# A helical minibinder against a winged helix-turn-helix regulator

An arginine held between two binder carboxylates is the most distinctive residue of this site. It belongs to the target, a winged helix-turn-helix transcriptional regulator from Actinomycetes, and lies on a helix otherwise lined by serines, alanines and further arginines. Every structure and effect described here is a prediction, and none rests on a binding measurement.

Target sequence: MNDERVIAEALGKILGRAFRGRLYSDLTHGIAEGLNESTYPVLSAVARADGSPSARDIALEVGTDRSVVSRRAATLAAAGLIDTVGGPDRRAVYYALTSLGTEATTVMRRRLDAAIAEHIGDWAQDDISRFARLLTTFSEKPL

Starting binder: SEQEELDDEIEERFDQMFDTLDAQLKDAKKRGDSGAAANVEMQYDFLSLAYLRFVKEAARRRAEEEAQQ

Modelled complex:
Amino acid sequence: MNDERVIAEALGKILGRAFRGRLYSDLTHGIAEGLNESTYPVLSAVARADGSPSARDIALEVGTDRSVVSRRAATLAAAGLIDTVGGPDRRAVYYALTSLGTEATTVMRRRLDAAIAEHIGDWAQDDISRFARLLTTFSEKPL
Amino acid sequence: SEQEELDDEIEERFDQMFDTLDAQLKDAKKRGDSGAAANVEMQYDFLSLAYLRFVKEAARRRAEEEAQQ
């Protein structure tokens, strides 16, 4: 098995629903009702956006339908994690993190850092550094 | 309960309306009809606000019921 094939198989596991579902569930556990593996991608997209994204912007970023985004955003809003705000098109719906949403995002980022640290805890530091550099380079260009 | 059944029915009607808009948007984009697509996008915004109000009200009712137990 050549190296390209080994990389492709590993990437397939990471991008799979089972892997992502467990990760998102672990990151969101116990923070707020309505924040779970299904709503996490929407909250994360709002947190990453420059400014206040619309449902259309979030759908493009997450890669899902506008209807799914709208429903999941409503759940997050009912949980107090995001809110609607004004934007350039007065008839459009735009979203922003609340202070509670910012706290939730901070907790989840810390959990992700800790999970990664535990996952690679037995690795040599040179290997960790090399992996971080190579993974960053790999991720910067679409396949 | 009767209220939970009504909420489930309302939720299902919202799902049907979103599904209809999804289909209409895909059709408008496939035809290159930017006017129709813009109109569907506006309907999405209206529906999204209506659904958000419904979800928040349903959550508020459940919280009040829990507080009274």

The binder has 69 residues and meets the target with two helices. Its E41 and D45 both form salt bridges with that arginine, the target's R66. Substitutions are always in the binder, and each mutant is compared with the parent, the best design up to that point.

## Helix 2 and its margins

The first mutant is A58->R, at a helix 2 alanine with no lasting target contact. It is favored by the calculation and becomes the parent. The arginine finds no steady partner on the target either, so the contacts leave the gain unexplained.

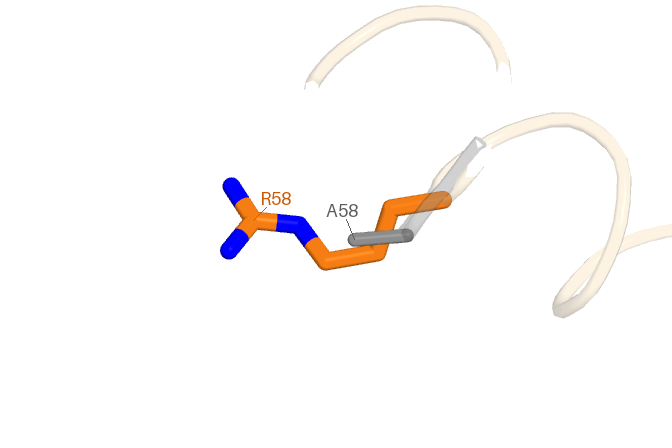
A58->R, with no target residue near enough to draw; the close-ups show old side chains in gray, new ones in orange and target residues in blue. Only one of the repeated predictions is pictured each time, with dashes for its possible hydrogen bonds; the text counts only contacts that most of the models share.

D45->E + A59->L alters two places on helix 2. D45 pairs with the target's R66 and lies against its R91, A92 and V93, while A59 just grazes its A78. The calculation strongly disfavors the mutant, which can no longer be placed reliably on the target. A longer acid might fit poorly between arginine and loop, but the leucine could also be responsible.

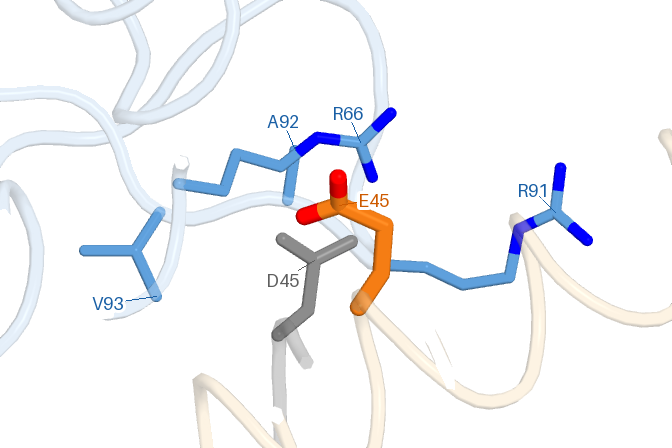
D45->E with target residues R66, R91, A92 and V93.

Y51->F removes the hydroxyl from a helix 2 ring resting on the target's R71 and A74. This substitution is disfavored. Phenylalanine keeps the same partners, although the binder's L52 loses touch with the target's A74. The hydroxyl has no evident hydrogen bond to the target, so any role in seating the ring is conjecture.

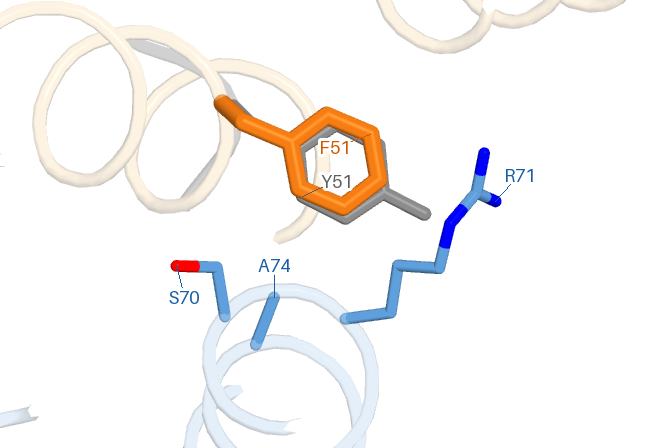
Y51->F with target residues S70, R71 and A74.

G35->E replaces a helix 2 glycine that makes no regular contact with the target. The calculation favors it, and the glutamate joins R58 in the parent. E35 also stays clear of the target, but the binder's K56 now meets the target's A77. Glutamate suits a helix better than glycine does, so a steadier helix 2 is a plausible cause.

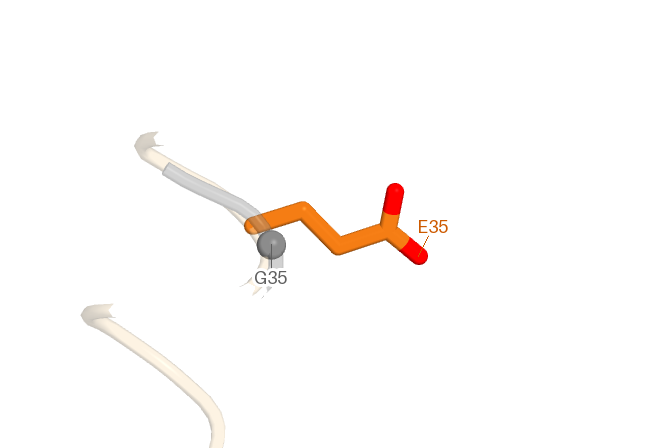
G35->E, with no target residue close enough to be shown.

## Around the target's R66 and S70

F18->R + S48->Q changes two neighbors of the target's S70. F18, on helix 1, covers that serine and the target's S67; S48, on helix 2, hydrogen-bonds to S70. The pair is strongly disfavored by the calculation. Q48 makes hydrogen bonds to the target's S70, including its backbone, and Y95, while R18 lies against the target's S67 and like-charged R71. Farther along, the binder's L52 and K56 lose the target's A77 and A78, respectively. Charge repulsion or the longer glutamine may unseat the binder, and this mutant cannot separate the two.

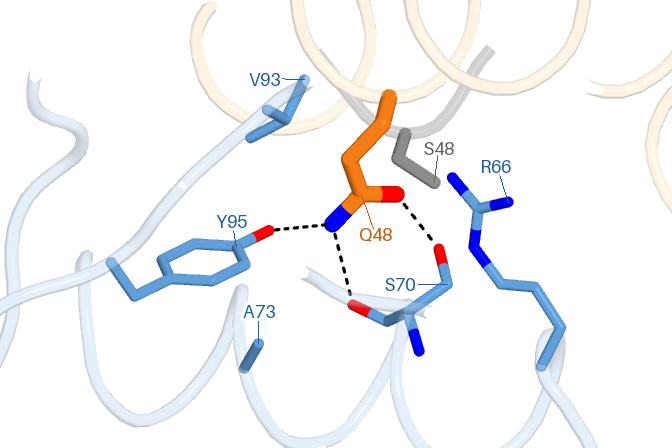
S48->Q with target residues R66, S70, A73, V93 and Y95.

E41->N puts a neutral amide in place of a helix 2 salt bridge to the target's R66. The calculation disfavors the change. Asparagine still reaches R66 through hydrogen bonds, one involving backbone, but in this parent they apparently do not make up for the ion pair.

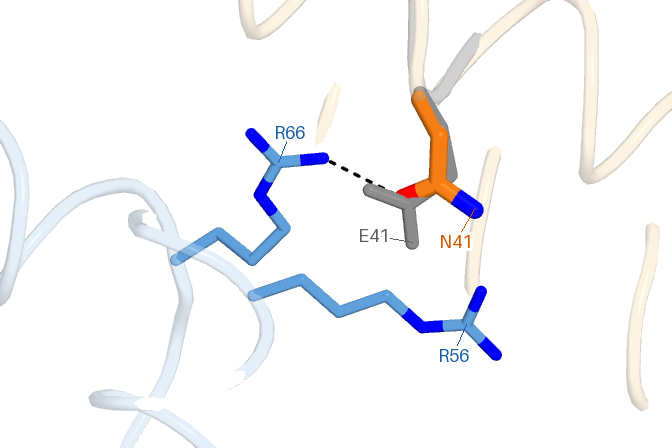
E41->N with target residues R56 and R66.

E41->D shortens the same bridging side chain and keeps its charge. The result is about level with the parent, which retains glutamate. Aspartate pairs with both R66 and R56 of the target, suggesting that either length of acid serves and that another ionic partner need not bring a gain.

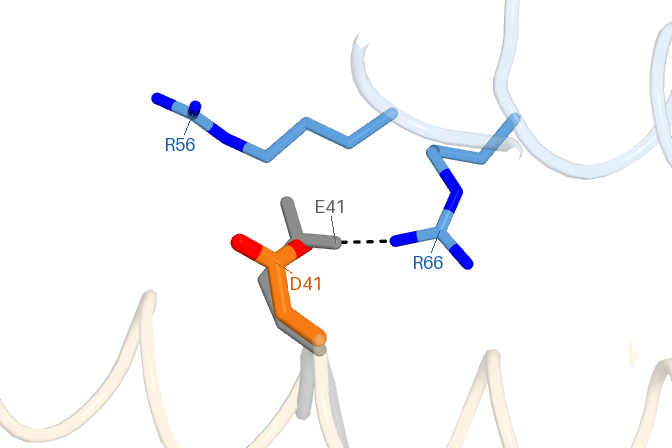
E41->D with target residues R56 and R66.

## The nonpolar face and the outlying positions

L49->A + L52->A trims two leucines on helix 2. L49 only brushes the target's T84 and V93, whereas L52 sits on its A74 and A77. This mutant is heavily disfavored, and no dependable binding arrangement emerges. Alanines facing alanines would probably leave empty space, though the loss cannot be assigned to either leucine alone.

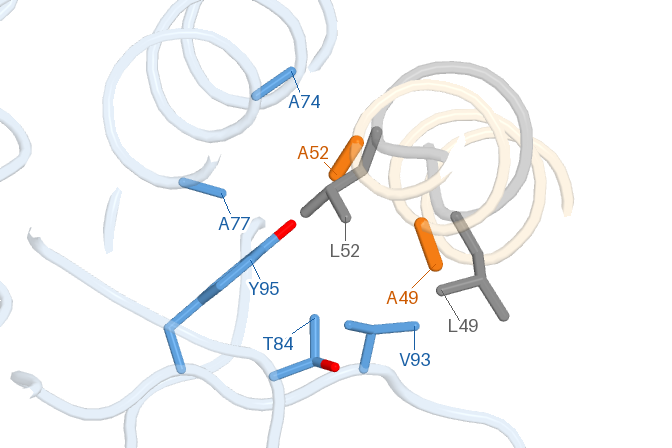
L49->A + L52->A with target residues A74, A77, T84, V93 and Y95.

On helix 1, E9->L exchanges an acid with no steady target contact for a hydrocarbon. It is disfavored by the calculation. Leucine makes no contact either, yet the binder's D45 loses a hydrogen bond to the backbone of the target's V93. The contacts do not reveal how so remote a change acts.

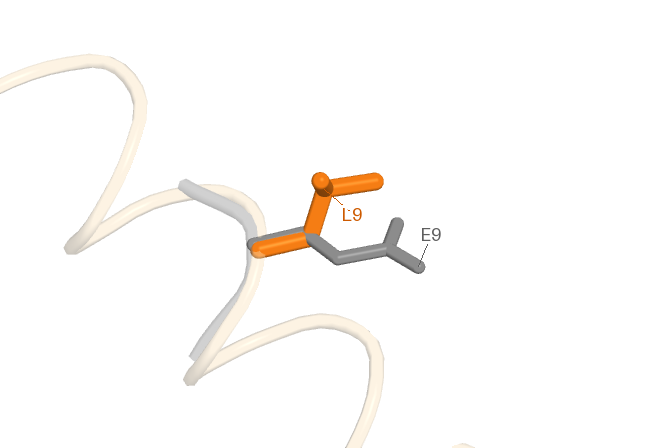
E9->L, with no target residue within drawing range.

V55->L adds a carbon to the helix 2 valine that touches the target's A74. The calculation weighs heavily against it. Leucine keeps A74 and reaches the target's A78, as the binder's L52 now does too, while the binder's K56 loses the target's A77. The longer side chain may prop the helices into a less suitable fit despite the added contacts.

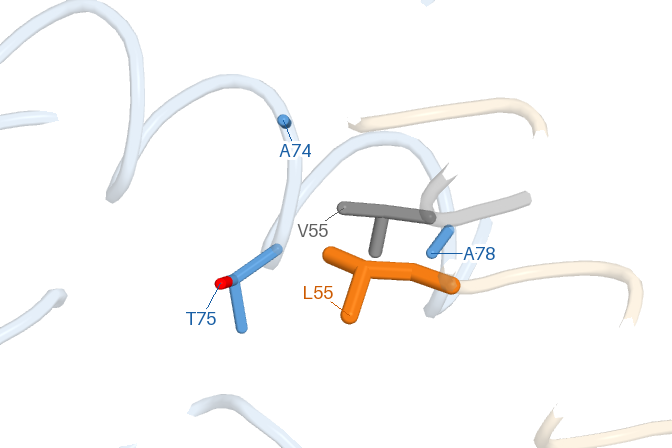
V55->L with target residues A74, T75 and A78.

D45->W + Y51->W brings in two indole rings. D45 bridges to the target's R66, touches its R91 and A92 and hydrogen-bonds to its V93 backbone; Y51 leans on its R71 and A74. The mutant is strongly disfavored, and its position on the target becomes uncertain. Tryptophan cannot reproduce the aspartate's ion pair, and either ring might be too bulky, but their effects are not separable.

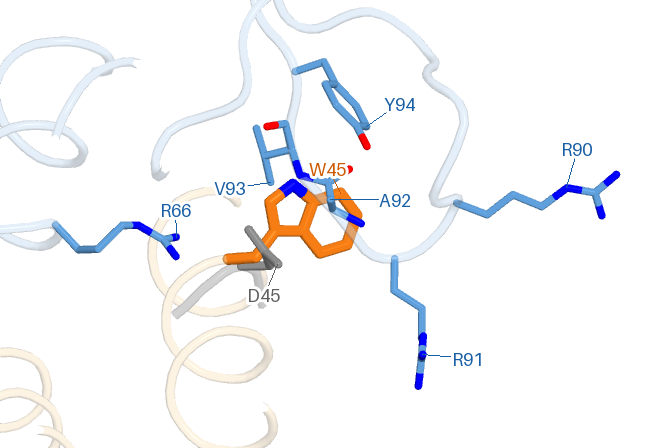
D45->W, laid onto the parent's pose, with target residues R66, R90, R91, A92, V93 and Y94.

E65->R reverses a charge near the end of helix 2, where the glutamate has no settled target partner. The calculation is essentially indifferent, and the parent stands. Arginine also remains unpaired with the target, as expected of a position outside the interface.

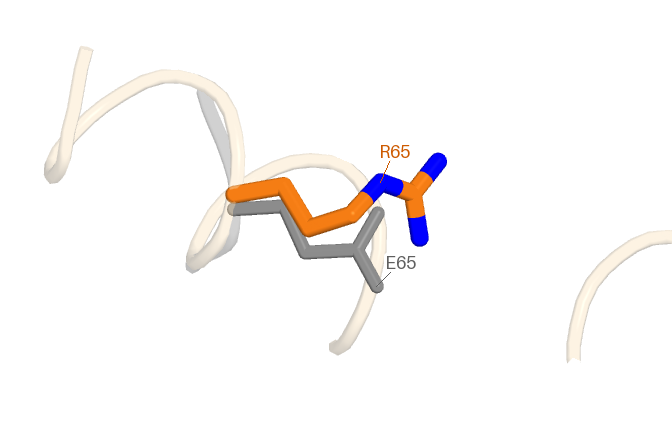
E65->R, with no target residue near enough to appear.

## Over the target's serines and beside its strands

F18->T puts a small, branched polar residue where the ring spans the target's S67 and S70. It is disfavored by a wide margin, with no reliable model of the complex. Threonine probably covers too little of this surface, and it is also a poorer helix former.

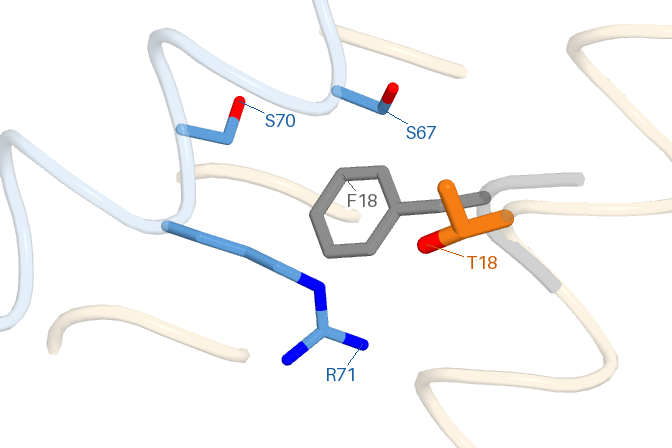
F18->T with target residues S67, S70 and R71.

F18->L offers the same two target serines a nonpolar side chain without a ring. The calculation strongly disfavors this mutant as well. Leucine keeps S70 but loses S67. The binder's D15 gains a hydrogen bond involving backbone with the target's R71, and the binder's A59 settles on the target's A78 as K56 leaves it. Taken with threonine, the result suggests that the breadth of the ring matters, beyond nonpolar character alone.

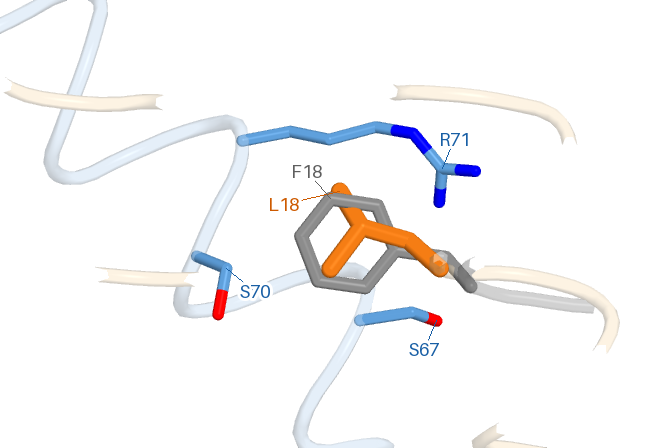
F18->L with target residues S67, S70 and R71.

L49->F enlarges the leucine that skims the target's T84 and V93. The substitution is strongly disfavored by the calculation. The ring only grazes V93, the binder's D45 loses its hydrogen bond to that residue's backbone, and the binder's K56 parts from the target's A78. A lightly touching residue may thus still have little room to grow.

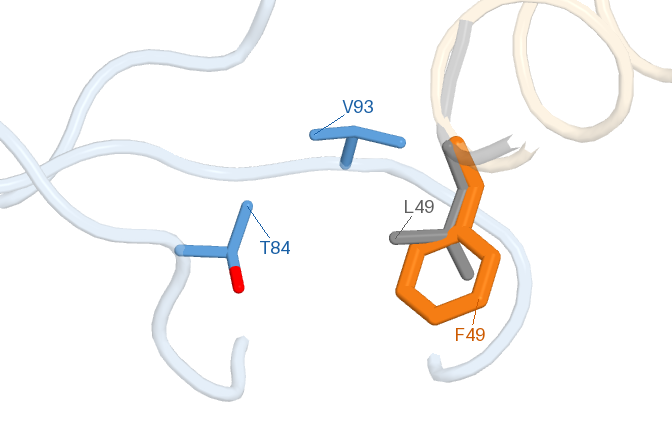
L49->F with target residues T84 and V93.

## The edges and center of the site

D15->W + A59->W places an indole on each helix. D15 forms a salt bridge with the target's R71, and A59 makes only glancing contact with its A78. The calculation favors this mutant, and both tryptophans pass into the parent. W15 lies against R71, W59 spreads over the target's E33, T75, A78 and A79, and the binder's R62 gains a salt bridge to E33. Indoles can lie along arginine side chains and cover shallow patches, so added buried surface may outweigh the lost ion pair. Neither substitution can be credited alone.

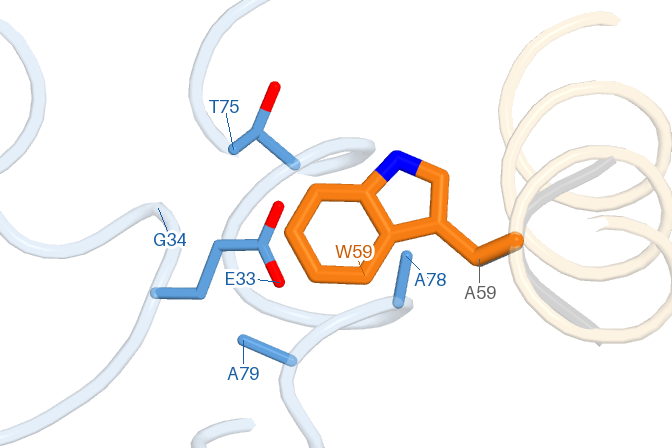
A59->W with target residues E33, G34, T75, A78 and A79.

E41->N is now made in the parent bearing both tryptophans, where the glutamate still pairs with the target's R66. This time it is neither favored nor disfavored to any clear degree, and E41 stays. Asparagine forms the same kinds of hydrogen bond to R66 as before. The broader interface may depend less on this charge, a reminder that an effect can vary with the parent.

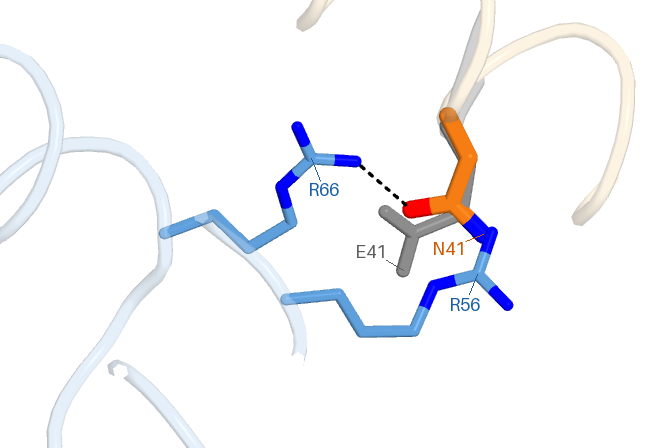
E41->N with target residues R56 and R66.

Y51->N replaces the ring on the target's R71 and A74 with a short amide. The calculation disfavors it sharply. Asparagine leaves both partners and hydrogen-bonds to the backbone of the target's R91, while the binder's D45 loses its bond to the target's V93 backbone. So different a partner suggests that the binder shifts once the ring is gone.

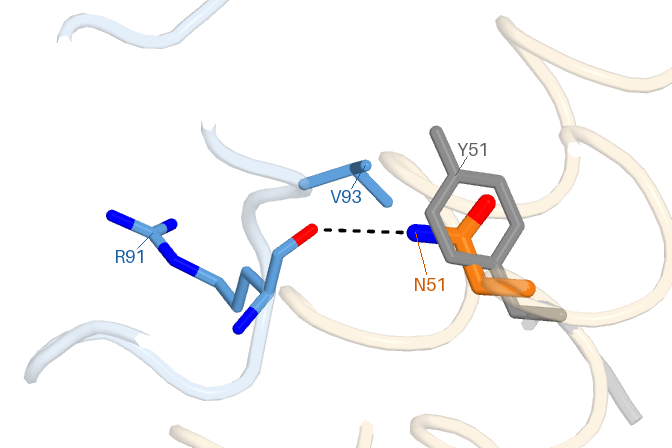
Y51->N, with the old binder laid onto the new pose, beside target residues R91 and V93.

V55->L, made in this same parent, again lengthens the valine facing the target's A74. Once more it is strongly disfavored. Leucine touches the target's A74, T75 and A78; the binder's D45 and L49 close on the target's V93, and its L52 on A78, while its K56 again loses the target's A77. The repeated result suggests that this spot suits a compact side chain.

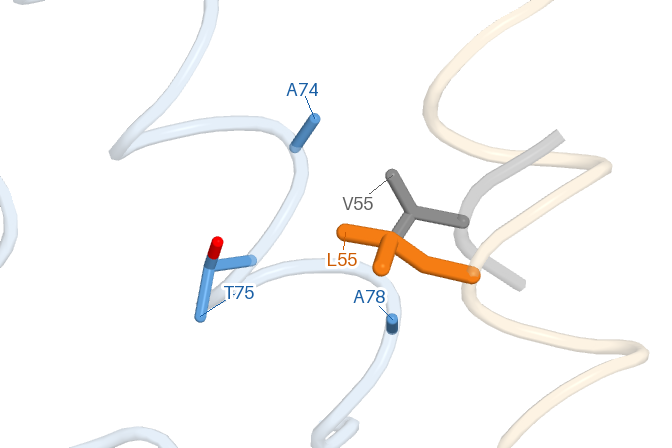
V55->L with target residues A74, T75 and A78.

## The whole interface

The best design carries D15->W + G35->E + A58->R + A59->W. The calculation favors it strongly over the starting binder and models its interface with confidence.

Final binder: SEQEELDDEIEERFWQMFDTLDAQLKDAKKRGDSEAAANVEMQYDFLSLAYLRFVKERWRRRAEEEAQQ

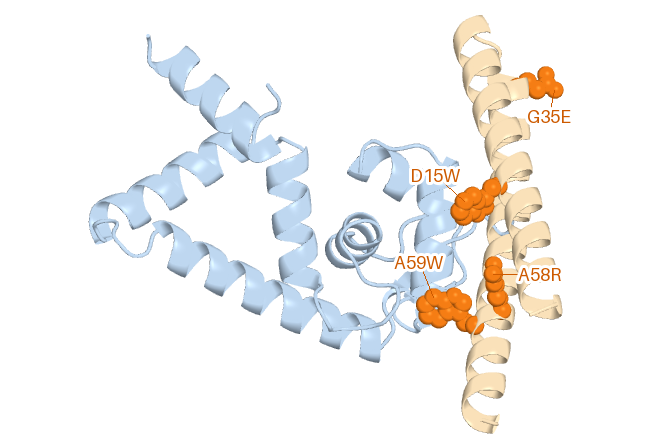
The final complex, with the target in pale blue, the binder in pale orange and the side chains that differ from the start as orange spheres.

The predictions favor a binder that covers the target's helix from S67 to A78 with closely fitted side chains. Phenylalanine at binder position 18 spans the target's serines, tyrosine at 51 rests on its R71 and A74, and a compact valine at 55 faces A74. Leucines at 49 and 52 are best retained, although 52 is changed only alongside 49. Tryptophans at 15 and 59 are favored as a pair, extending the contact over the target's R71 and the patch around its A78.

Among the binder's polar residues, the preferred design keeps D45 between the target's R66 and V93 backbone and S48 on its S70, though neither is varied alone. Position 41 takes either acid, and tolerates asparagine only in the parent with both tryptophans. The binder's K56 and R62 pair with the target's D83 and E33. Away from the target, the binder's E35 and R58 are favored, as is keeping E9.

The predictions argue against replacing the ring at 18 with a smaller side chain, removing the hydroxyl or ring at 51, and adding bulk at 49 or 55. Extra contacts in these models do not by themselves make a better design, and the favored growth lies toward the edges of the site.